# Binding an exposed strand edge on a DUF3990 protein

This site on the DUF3990 domain-containing protein from Poribacteria bacterium poses a mixed chemical problem. An exposed strand edge offers backbone hydrogen bonds, nonpolar side chains flank it, and charged loops lie close by. A binder has to cover the greasy parts while finding partners for any polar groups it takes out of water.

Here is a ranked series of mutants of a 94-residue minibinder, each compared with the baseline, meaning the best design so far. All structures are computed, so read every binding effect as a prediction rather than a measurement.

Target sequence: MPWTNGPLILYHGTTDDAATAISKPSKAYPHGVDFDRCKPLKDFGRGFYLTTVLRQAESWADLKFKRHAKSRKAACSAVLRFKVDRDQLAPLLSLCFVTEGAGPNSDYWDFVDHCREGASTHLLQGDKNYDVVFGPVSLGRQQFVIKDADQVSFHTEAALKILPAPILHSQGTPTYKMEG

Starting binder: MVDLEKLEKSKLYYNMNRKGKPPKIKKLTAENVKEFLETLVEIAKKPSKYNQRSVTFYLTAMGPFPEDEDELIKLFKKDREKAIEKMKEIIKEL

Predicted complex (target, then binder):
């Protein structure tokens, strides 16, 4: 019996104001992801970071809200859900780190160190990014990866074109906006 | 059954850490897909949510693998040994 590729479900944890911005279509995409708003120096470089793990996205959303509540007009945490068509994903230039653990001086840590040091591209020789990178979430410098977590990062215009409009999966309760 | 024509057109790269050997980033091709799937079977034997997700990710999201949404993923969650046997059946066709 032939196998079918169902959709890839990805989550993004953020603040409610950022979730609103990401959910608005632009001229180029059915969403509002803007690489200029994405920070460099991440594990896989500048890009839009998602996870297959809902609980991880919820944790990131809470962390982002806590970290930015005073300096932003965020009222709560938010989690977005993207339902990605794998047939559109398949022709992209993708890199997948399959195992959760890697010791010092592994290809995974070399890649992460390369990106965290501010390299403009993933490839040392080609001046080119992978469209999509799948891998574990690292903590520290060559120390360990976070169990029960992953990340799927989108790095190019071609990759953003295959991301659909998200839906709002959940929001946290506003903490200081209430009693009237 | 793996769609080798679709696989050859894809641009999927992977990296697997192997005990005792330095890992290398490789392109997934018709020539190495059997070895790749055999390695995924060995990873799937270890109880780890990341290993389960990485195997699922490769089989369903990034390649020209069989179409039957959720069957292998659901089987993997329900009965890992049967899911591994299903993966081995796919490998025999290669």
């Amino acid at each position: 019996m032939p196998w079918t590729n169902g959709p890839l479900i990805l989550y993004h944890g953020t603040t409610d104001d950022a979730a609103t911005a990401i959910s608005k279509p632009s001229k180029a995409y059915p969403h509002g992801v803007d690489f200029d708003r994405c920070k460099p120096l991440k594990d896989f470089g500048r890009g839009f970071y998602l996870t297959t793990v809902l609980r991880q996205a919820e944790s990131w959303a809470d962390l982002k809200f806590k970290r930015h509540a005073k300096s932003r007009k965020a009222a709560c945490s938010a989690v977005l859900r993207f339902k990605v068509d794998r047939d559109q994903l398949a022709p992209l230039l993708s890199l997948c780190f399959v195992t959760e653990g890697a010791g010092p001086n592994s290809d995974y840590w070399d890649f992460v160190d390369h990106c965290r040091e501010g390299a403009s591209t993933h490839l040392l020789q080609g001046d080119k990014n992978y469209d999509v990178v799948f891998g574990p979430v690292s903590l520290g410098r060559q120390q360990f990866v976070i169990k029960d977590a992953d990340q799927v990062s989108f790095h190019t215009e071609a990759a953003l074109k295959i991301l659909p409009a998200p839906i709002l999966h959940s929001q946290g309760t506003p903490t200081y906006k209430m009693e009237g | 059954m793996v769609d080798l024509e679709k696989l050859e057109k894809s641009k999927l790269y992977y990296n697997m850490n192997r005990k005792g050997k330095p890992p290398k980033i490789k392109k997934l091709t018709a020539e190495n897909v059997k070895e790749f799937l055999e390695t995924l079977v060995e990873i799937a034997k270890k109880p780890s949510k990341y290993n389960q997700r990485s195997v699922t990710f490769y089989l369903t999201a990034m390649g020209p693998f069989p179409e039957d949404e959720d069957e292998l993923i659901k089987l993997f969650k329900k009965d890992r040994e049967k899911a591994i046997e299903k993966m081995k059946e796919i490998i025999k066709e290669l």

At the start, binder K11, Y13 and N15 pair their backbones with target S94, C96 and V98. The binder's helix 3 lies alongside, covering the area around target F134.

## Helix 3 and the loop after the strand

The first mutant is Y to F at position 50, in helix 3, where the tyrosine rests against target T99, G135, P136 and D150. Once it is introduced, the binder is predicted to become neither tighter nor weaker. The phenylalanine keeps much the same seat, trading target D150 for F134, so the hydroxyl seems dispensable. The starting design remains the baseline.

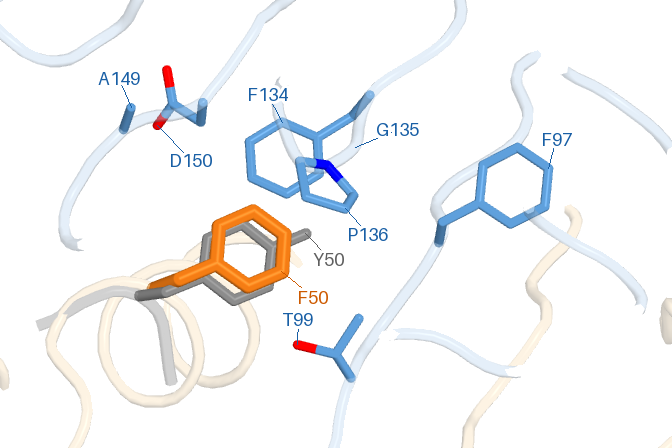
Y to F at position 50, with the old side chain gray, the new one orange, and target residues including T99, F134 and P136 blue. Throughout, dashed lines are the polar contacts of just the one model drawn; the description keeps to bonds found in a majority of the models.

Further along the helix comes L to D at position 59, whose leucine only grazes target N5. What this does, basically, is sharply reduce predicted binding. The mutant cannot be placed reliably on the target. With so little direct contact at stake, the leucine may support the binder's own fold, a job that a charged aspartate would do poorly.

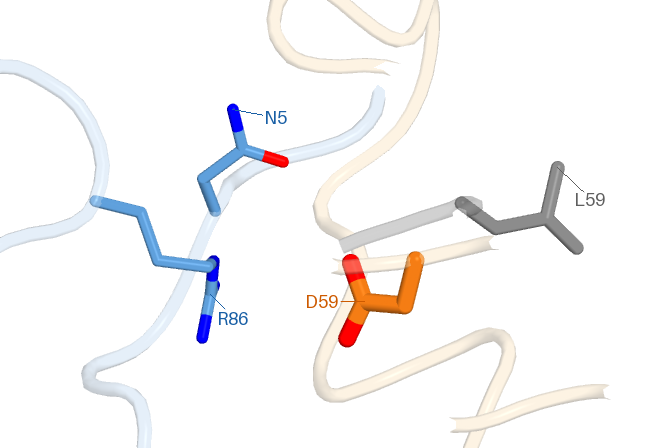
L to D at position 59, overlaid on the earlier pose near target N5 and R86.

R to L at position 53 replaces a helix 3 arginine that leans on target V53. Basically, it pushes predicted binding nowhere. The leucine touches target D148 instead, so one modest contact probably stands in for another. The baseline keeps its arginine.

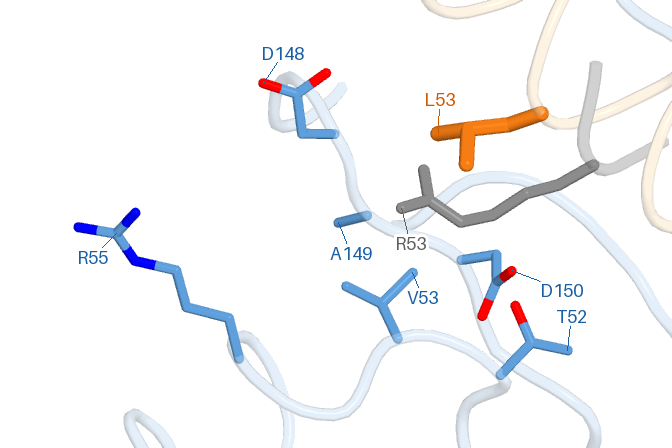
R to L at position 53, with target V53, D148 and D150.

The next mutant combines N to S at position 17 with Y to F at position 50. The loop asparagine brushes target T99 and G101, while the tyrosine sits against T99, G135, P136 and D150. This variant should bind about as well as the baseline. Binder S17 pairs its backbone with target V98, touches T99 and hydrogen-bonds to the N105 backbone, and the phenylalanine adds target F134. The extra contacts bring no evident benefit, and neither mutation is kept.

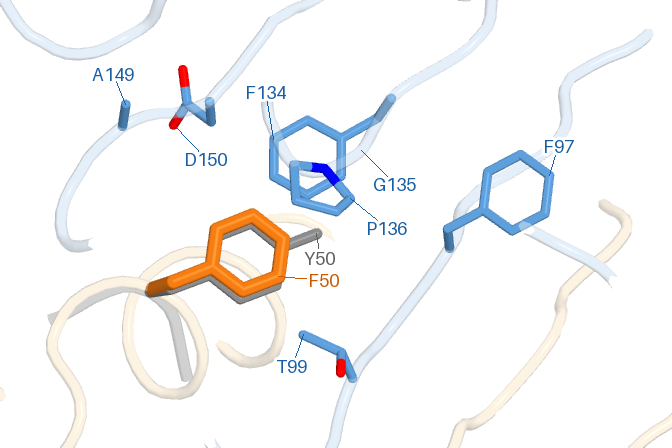
Y to F at position 50 in the double mutant, with target T99, F134, P136 and D150.

## Facing the target's N terminus

E to A at position 69 trims a helix 4 glutamate that just reaches target T4. Given this mutation, the binder is expected to bind the target better. The alanine merely skims target N5, but binder P66 gains a backbone hydrogen bond to that residue and binder D70 bonds to the target's G6 backbone, while binder F57 leaves target L8. Removing a long, charged side chain may let this segment settle against the target's N-terminal loop. A69 joins the baseline.

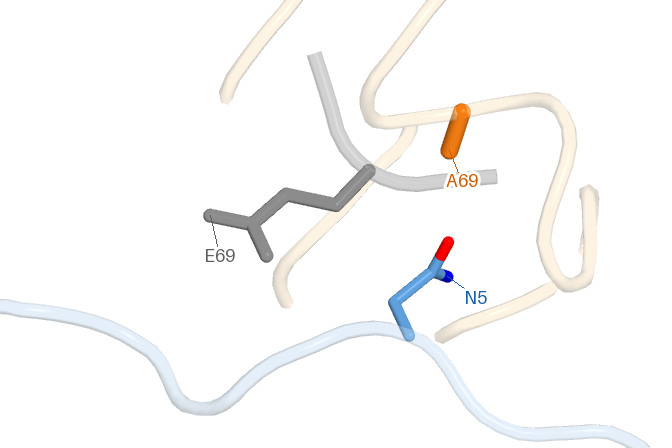
E to A at position 69 beside target N5, with the old binder overlaid on the new pose.

F to N at position 65 changes the end of helix 3, where the ring makes only glancing contact with target N5. In this variant, predicted recognition of the target is far poorer, and no dependable bound arrangement emerges. That faint contact can hardly explain the loss, so the ring may be needed for packing within the binder.

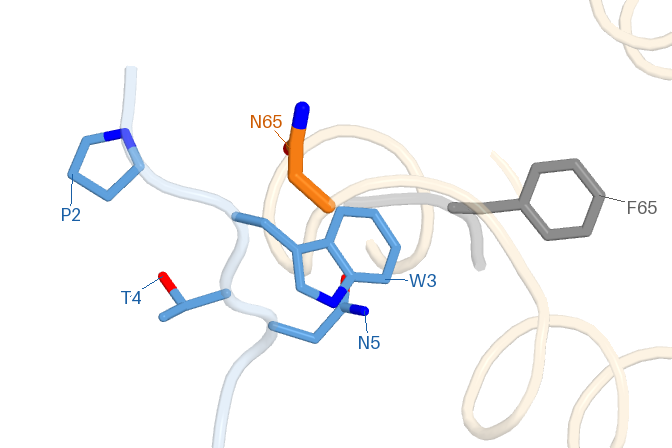
F to N at position 65, overlaid on the earlier pose near target W3, T4 and N5.

## The strand edge and its flanks

S to I at position 54 comes together with T to D at position 60, both in helix 3. The serine touches target V98, and the threonine lies against target R86, bonding to it through its backbone. This variant should bind less tightly than the baseline. The isoleucine adds target F134 and the aspartate forms a salt bridge with target R86, but binder K49 loses its bridge to target D148, and hydrogen bonds to target G101 and N5 disappear. Extra bulk at 54 could be nudging the helix, though the two mutations cannot be separated here.

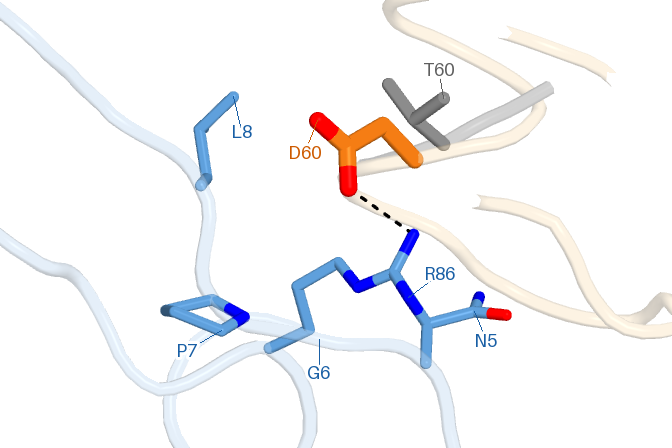
T to D at position 60, with target R86, N5 and L8.

Another pair is I to R at position 25 and N to M at position 51. The loop isoleucine covers target L95, and the helix 3 asparagine hydrogen-bonds to the target's G101 backbone. Once both are introduced, the binder is predicted to become much weaker, with no trustworthy placement on the target. Putting charge against a leucine and removing a polar side chain's hydrogen bond are both plausible causes.

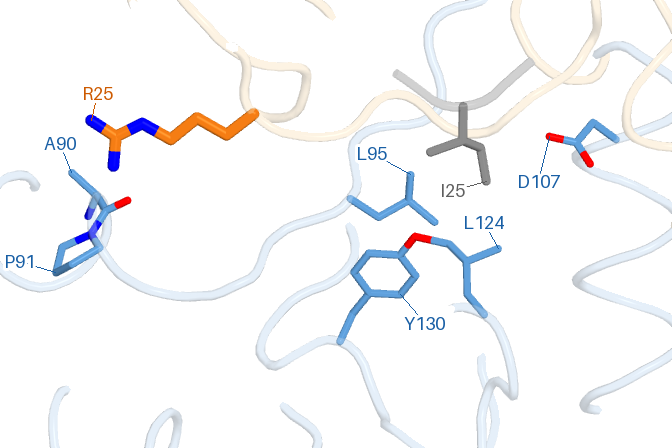
I to R at position 25, overlaid on the earlier pose near target L95, D107 and Y130.

Y to A at position 58 removes a helix 3 ring that, in the current baseline, only brushes target C96 and V98. Basically, this pushes predicted binding upward. The alanine hardly reaches target C96, but the binder shifts: its K11, Y13 and L40 pick up target L92, L124 and V98, respectively, while K11 gives up backbone bonds to target A90 and S94. The bulky ring may have hindered a better fit. The baseline now carries A58 and A69.

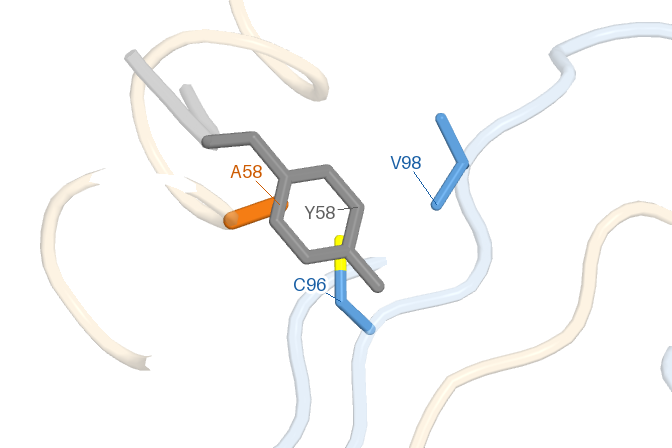
Y to A at position 58, with target C96 and V98.

Next is Y to E at position 50. In this baseline the tyrosine hydrogen-bonds to the target's F97 backbone and nestles among T99, E100, F134, G135, P136 and D150. The glutamate variant is predicted to bind about as well as the baseline. Its side chain lies by target G101 and K147, and the shifted binder gains backbone pairing through K11 and N17, which may offset the lost ring contacts.

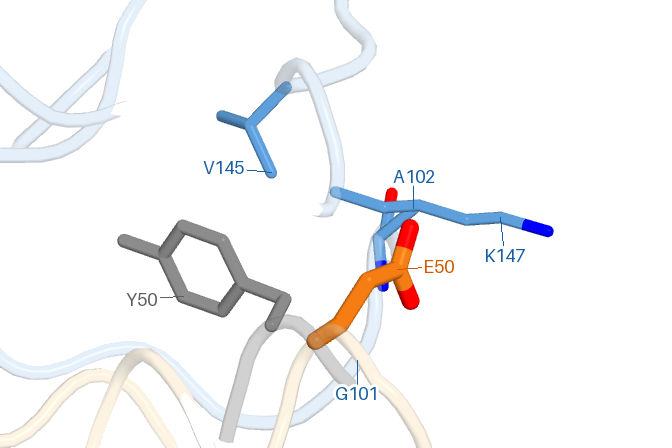
Y to E at position 50 near target G101 and K147, with the old binder overlaid on the new pose.

S to Q at position 54 lengthens a residue that bonds to the target's V98 backbone and touches V98 and F134. If the binder is given this mutation, it is expected to bind worse. The glutamine keeps both neighbors and bonds to the target's T99 backbone instead. However, binder L40 leaves target V98, binder Y50 loses its bond to target F97, and binder E42 approaches the like-charged target E100. As with the isoleucine, a larger side chain seems to disturb the surrounding fit.

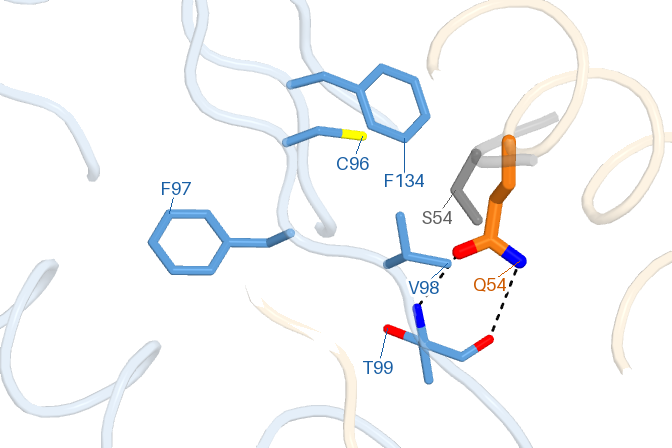
S to Q at position 54, with target V98, T99 and F134.

Y to S at position 50 removes the ring from its seat by target F97, T99 and P136. In this variant, predicted recognition of the target is intact. The serine only skims target G101 and K147, while the binder shifts and regains hydrogen bonds to target S94 and G101. Apparently it can do without a large residue here, though the baseline is unchanged.

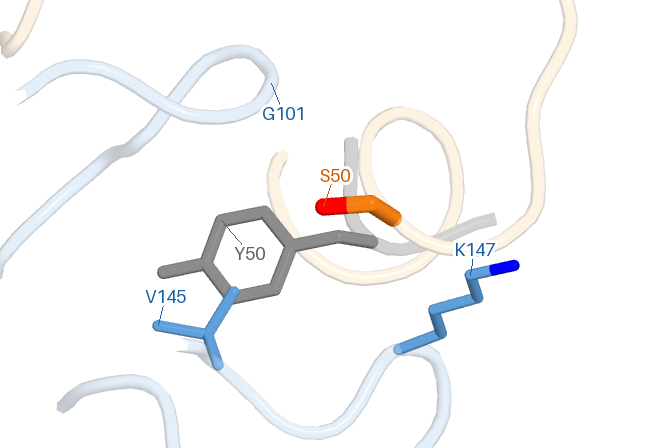
Y to S at position 50 near target G101, V145 and K147, with the old binder overlaid on the new pose.

## Helices 3 and 4 and their connecting loop

I to E at position 73 puts an acid where a helix 4 isoleucine meets target R86. Once it is introduced, the modeled binder becomes neither tighter nor weaker. The glutamate forms a salt bridge with that arginine, but such pairs often just repay the cost of shedding water, which may be the case here. The isoleucine stays.

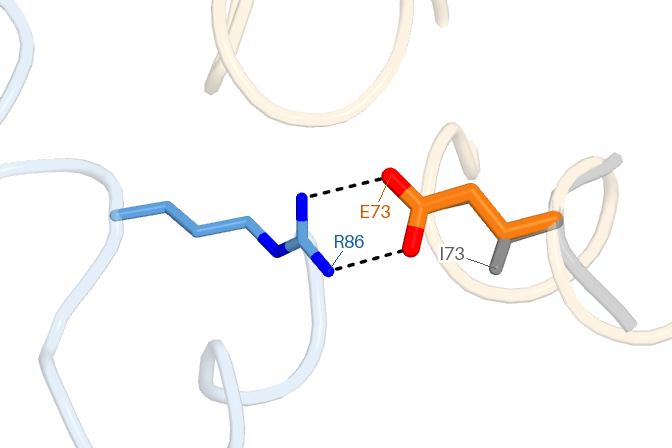
I to E at position 73 beside target R86, with the old binder overlaid on the new pose.

V to E at position 55 is paired with D to E at position 68. The helix 3 valine has no consistent target contact, and the loop aspartate rests on target W3. What the pair does, basically, is reduce predicted binding. Neither glutamate holds a contact with the target, and the binder shifts. Losing the tryptophan contact could matter, or charge at 55 could unsettle the binder's own packing.

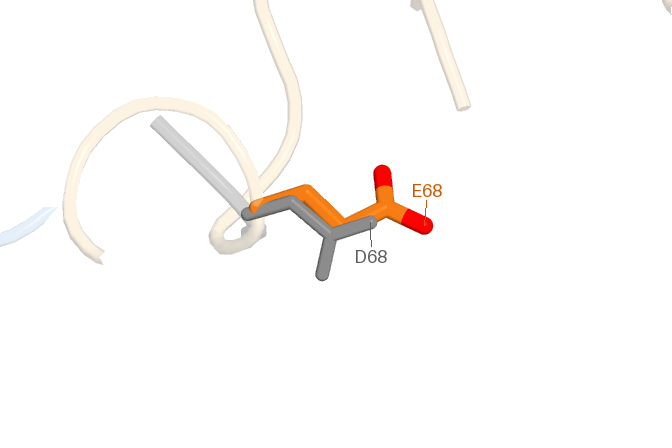
D to E at position 68, with the old binder overlaid on the new pose and no target residue near enough to draw.

Y to N at position 50 puts a small amide in place of the tyrosine that reaches target F97, F134 and P136. Basically, this moves predicted binding nowhere. The asparagine bonds to the target's G101 backbone, and the repositioned binder gains a salt bridge from its K6 to target D87. Rearrangement again seems to compensate, and the baseline stands.

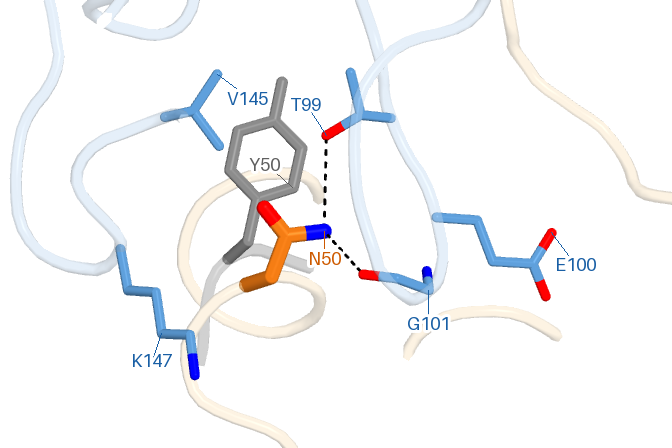
Y to N at position 50 near target T99, G101 and K147, with the old binder overlaid on the new pose.

D to N at position 70 neutralizes a helix 4 aspartate that touches target W3 and N5 and bonds to the G6 backbone. This variant should bind as well as the baseline, according to the prediction. The asparagine bonds to the target's P7 backbone instead, suggesting that a neutral polar group can serve here. It is not carried forward.

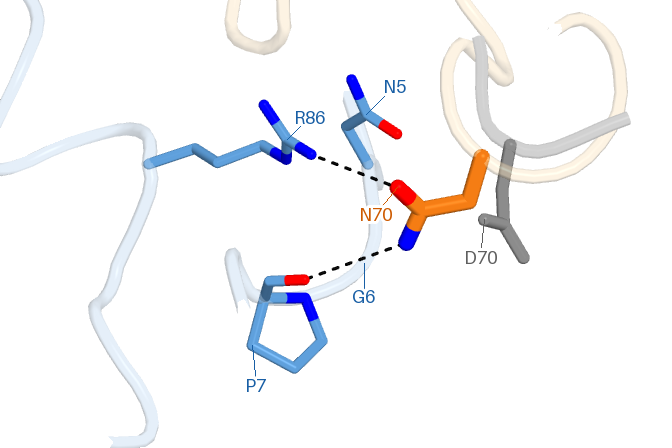
D to N at position 70 near target N5, G6 and P7, with the old binder overlaid on the new pose.

F to R at position 57 comes with D to H at position 68. The helix 3 phenylalanine sits among target L89, S94, C96, V132 and F134, and the aspartate touches target W3. Given both mutations, the binder is expected to bind better. In the shifted complex, the arginine runs along target C96, F134, G135 and P136, hydrogen-bonds to the F97 backbone and forms a salt bridge with D150. Its greasy stem and charged tip plausibly suit this mixed surface. The histidine stays against target W3 and adds hydrogen bonds to W3 and N5. This mutant alone cannot divide the credit, and both mutations enter the baseline.

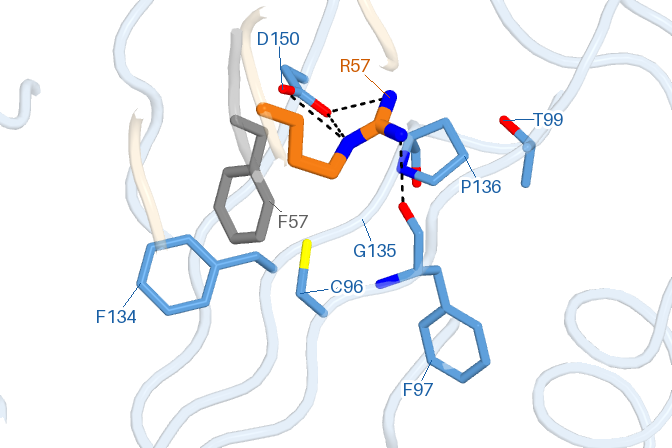
F to R at position 57 near target C96, F97, F134 and D150, with the old binder overlaid on the new pose.

H to D at position 68 restores the aspartate in place of the histidine bonded to target W3 and N5. In this variant, predicted recognition of the target is about the same. The aspartate only grazes target N5, while the backbone of binder E67 bonds to target T4. Since the advantage survives without histidine, binder R57 probably accounts for the preceding gain. H68 stays in the baseline.

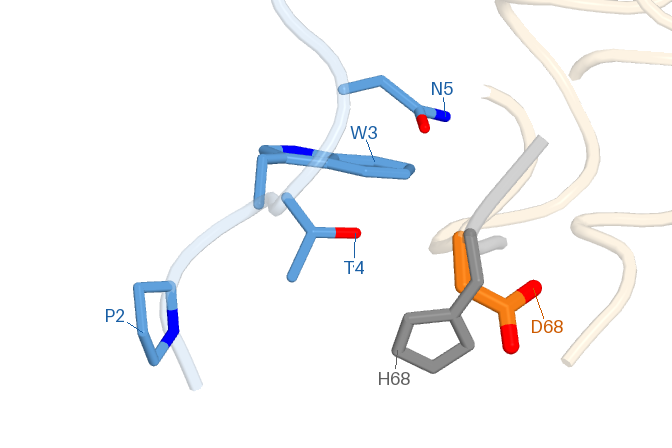
H to D at position 68, with target W3, T4 and N5.

## The whole interface

The best design carries F to R at position 57, Y to A at position 58, D to H at position 68 and E to A at position 69. It is predicted to bind far better than the start, with a confidently modeled interface.

Final binder: MVDLEKLEKSKLYYNMNRKGKPPKIKKLTAENVKEFLETLVEIAKKPSKYNQRSVTRALTAMGPFPEHADELIKLFKKDREKAIEKMKEIIKEL

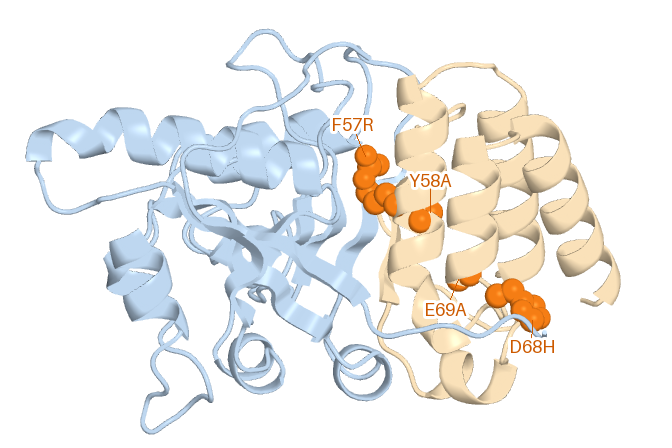
The final complex, with the target pale blue, the binder pale orange, and side chains that differ from the start as orange spheres.

The predictions favor a binder that pairs the backbones of its residues 11, 13 and 15 with the target's strand edge, with binder Y13 and I25 covering target L95. On helix 3 they favor arginine at 57, which crosses nonpolar surface to reach target D150, along with small side chains nearby: serine at 54 and alanine at 58. Alanine is also favored at 69, where neighboring binder residues hydrogen-bond to the target's N-terminal loop.

Binder position 50 accepts aromatic, acidic and small polar residues, and the individual swaps at 53, 68, 70 and 73 make little predicted difference, even when they add a salt bridge. The models argue against enlarging 54 and against making L59 or F65 polar, although those two hardly meet the target. Keeping binder I25, N51 and V55 is also prudent, but that evidence comes only from double mutants.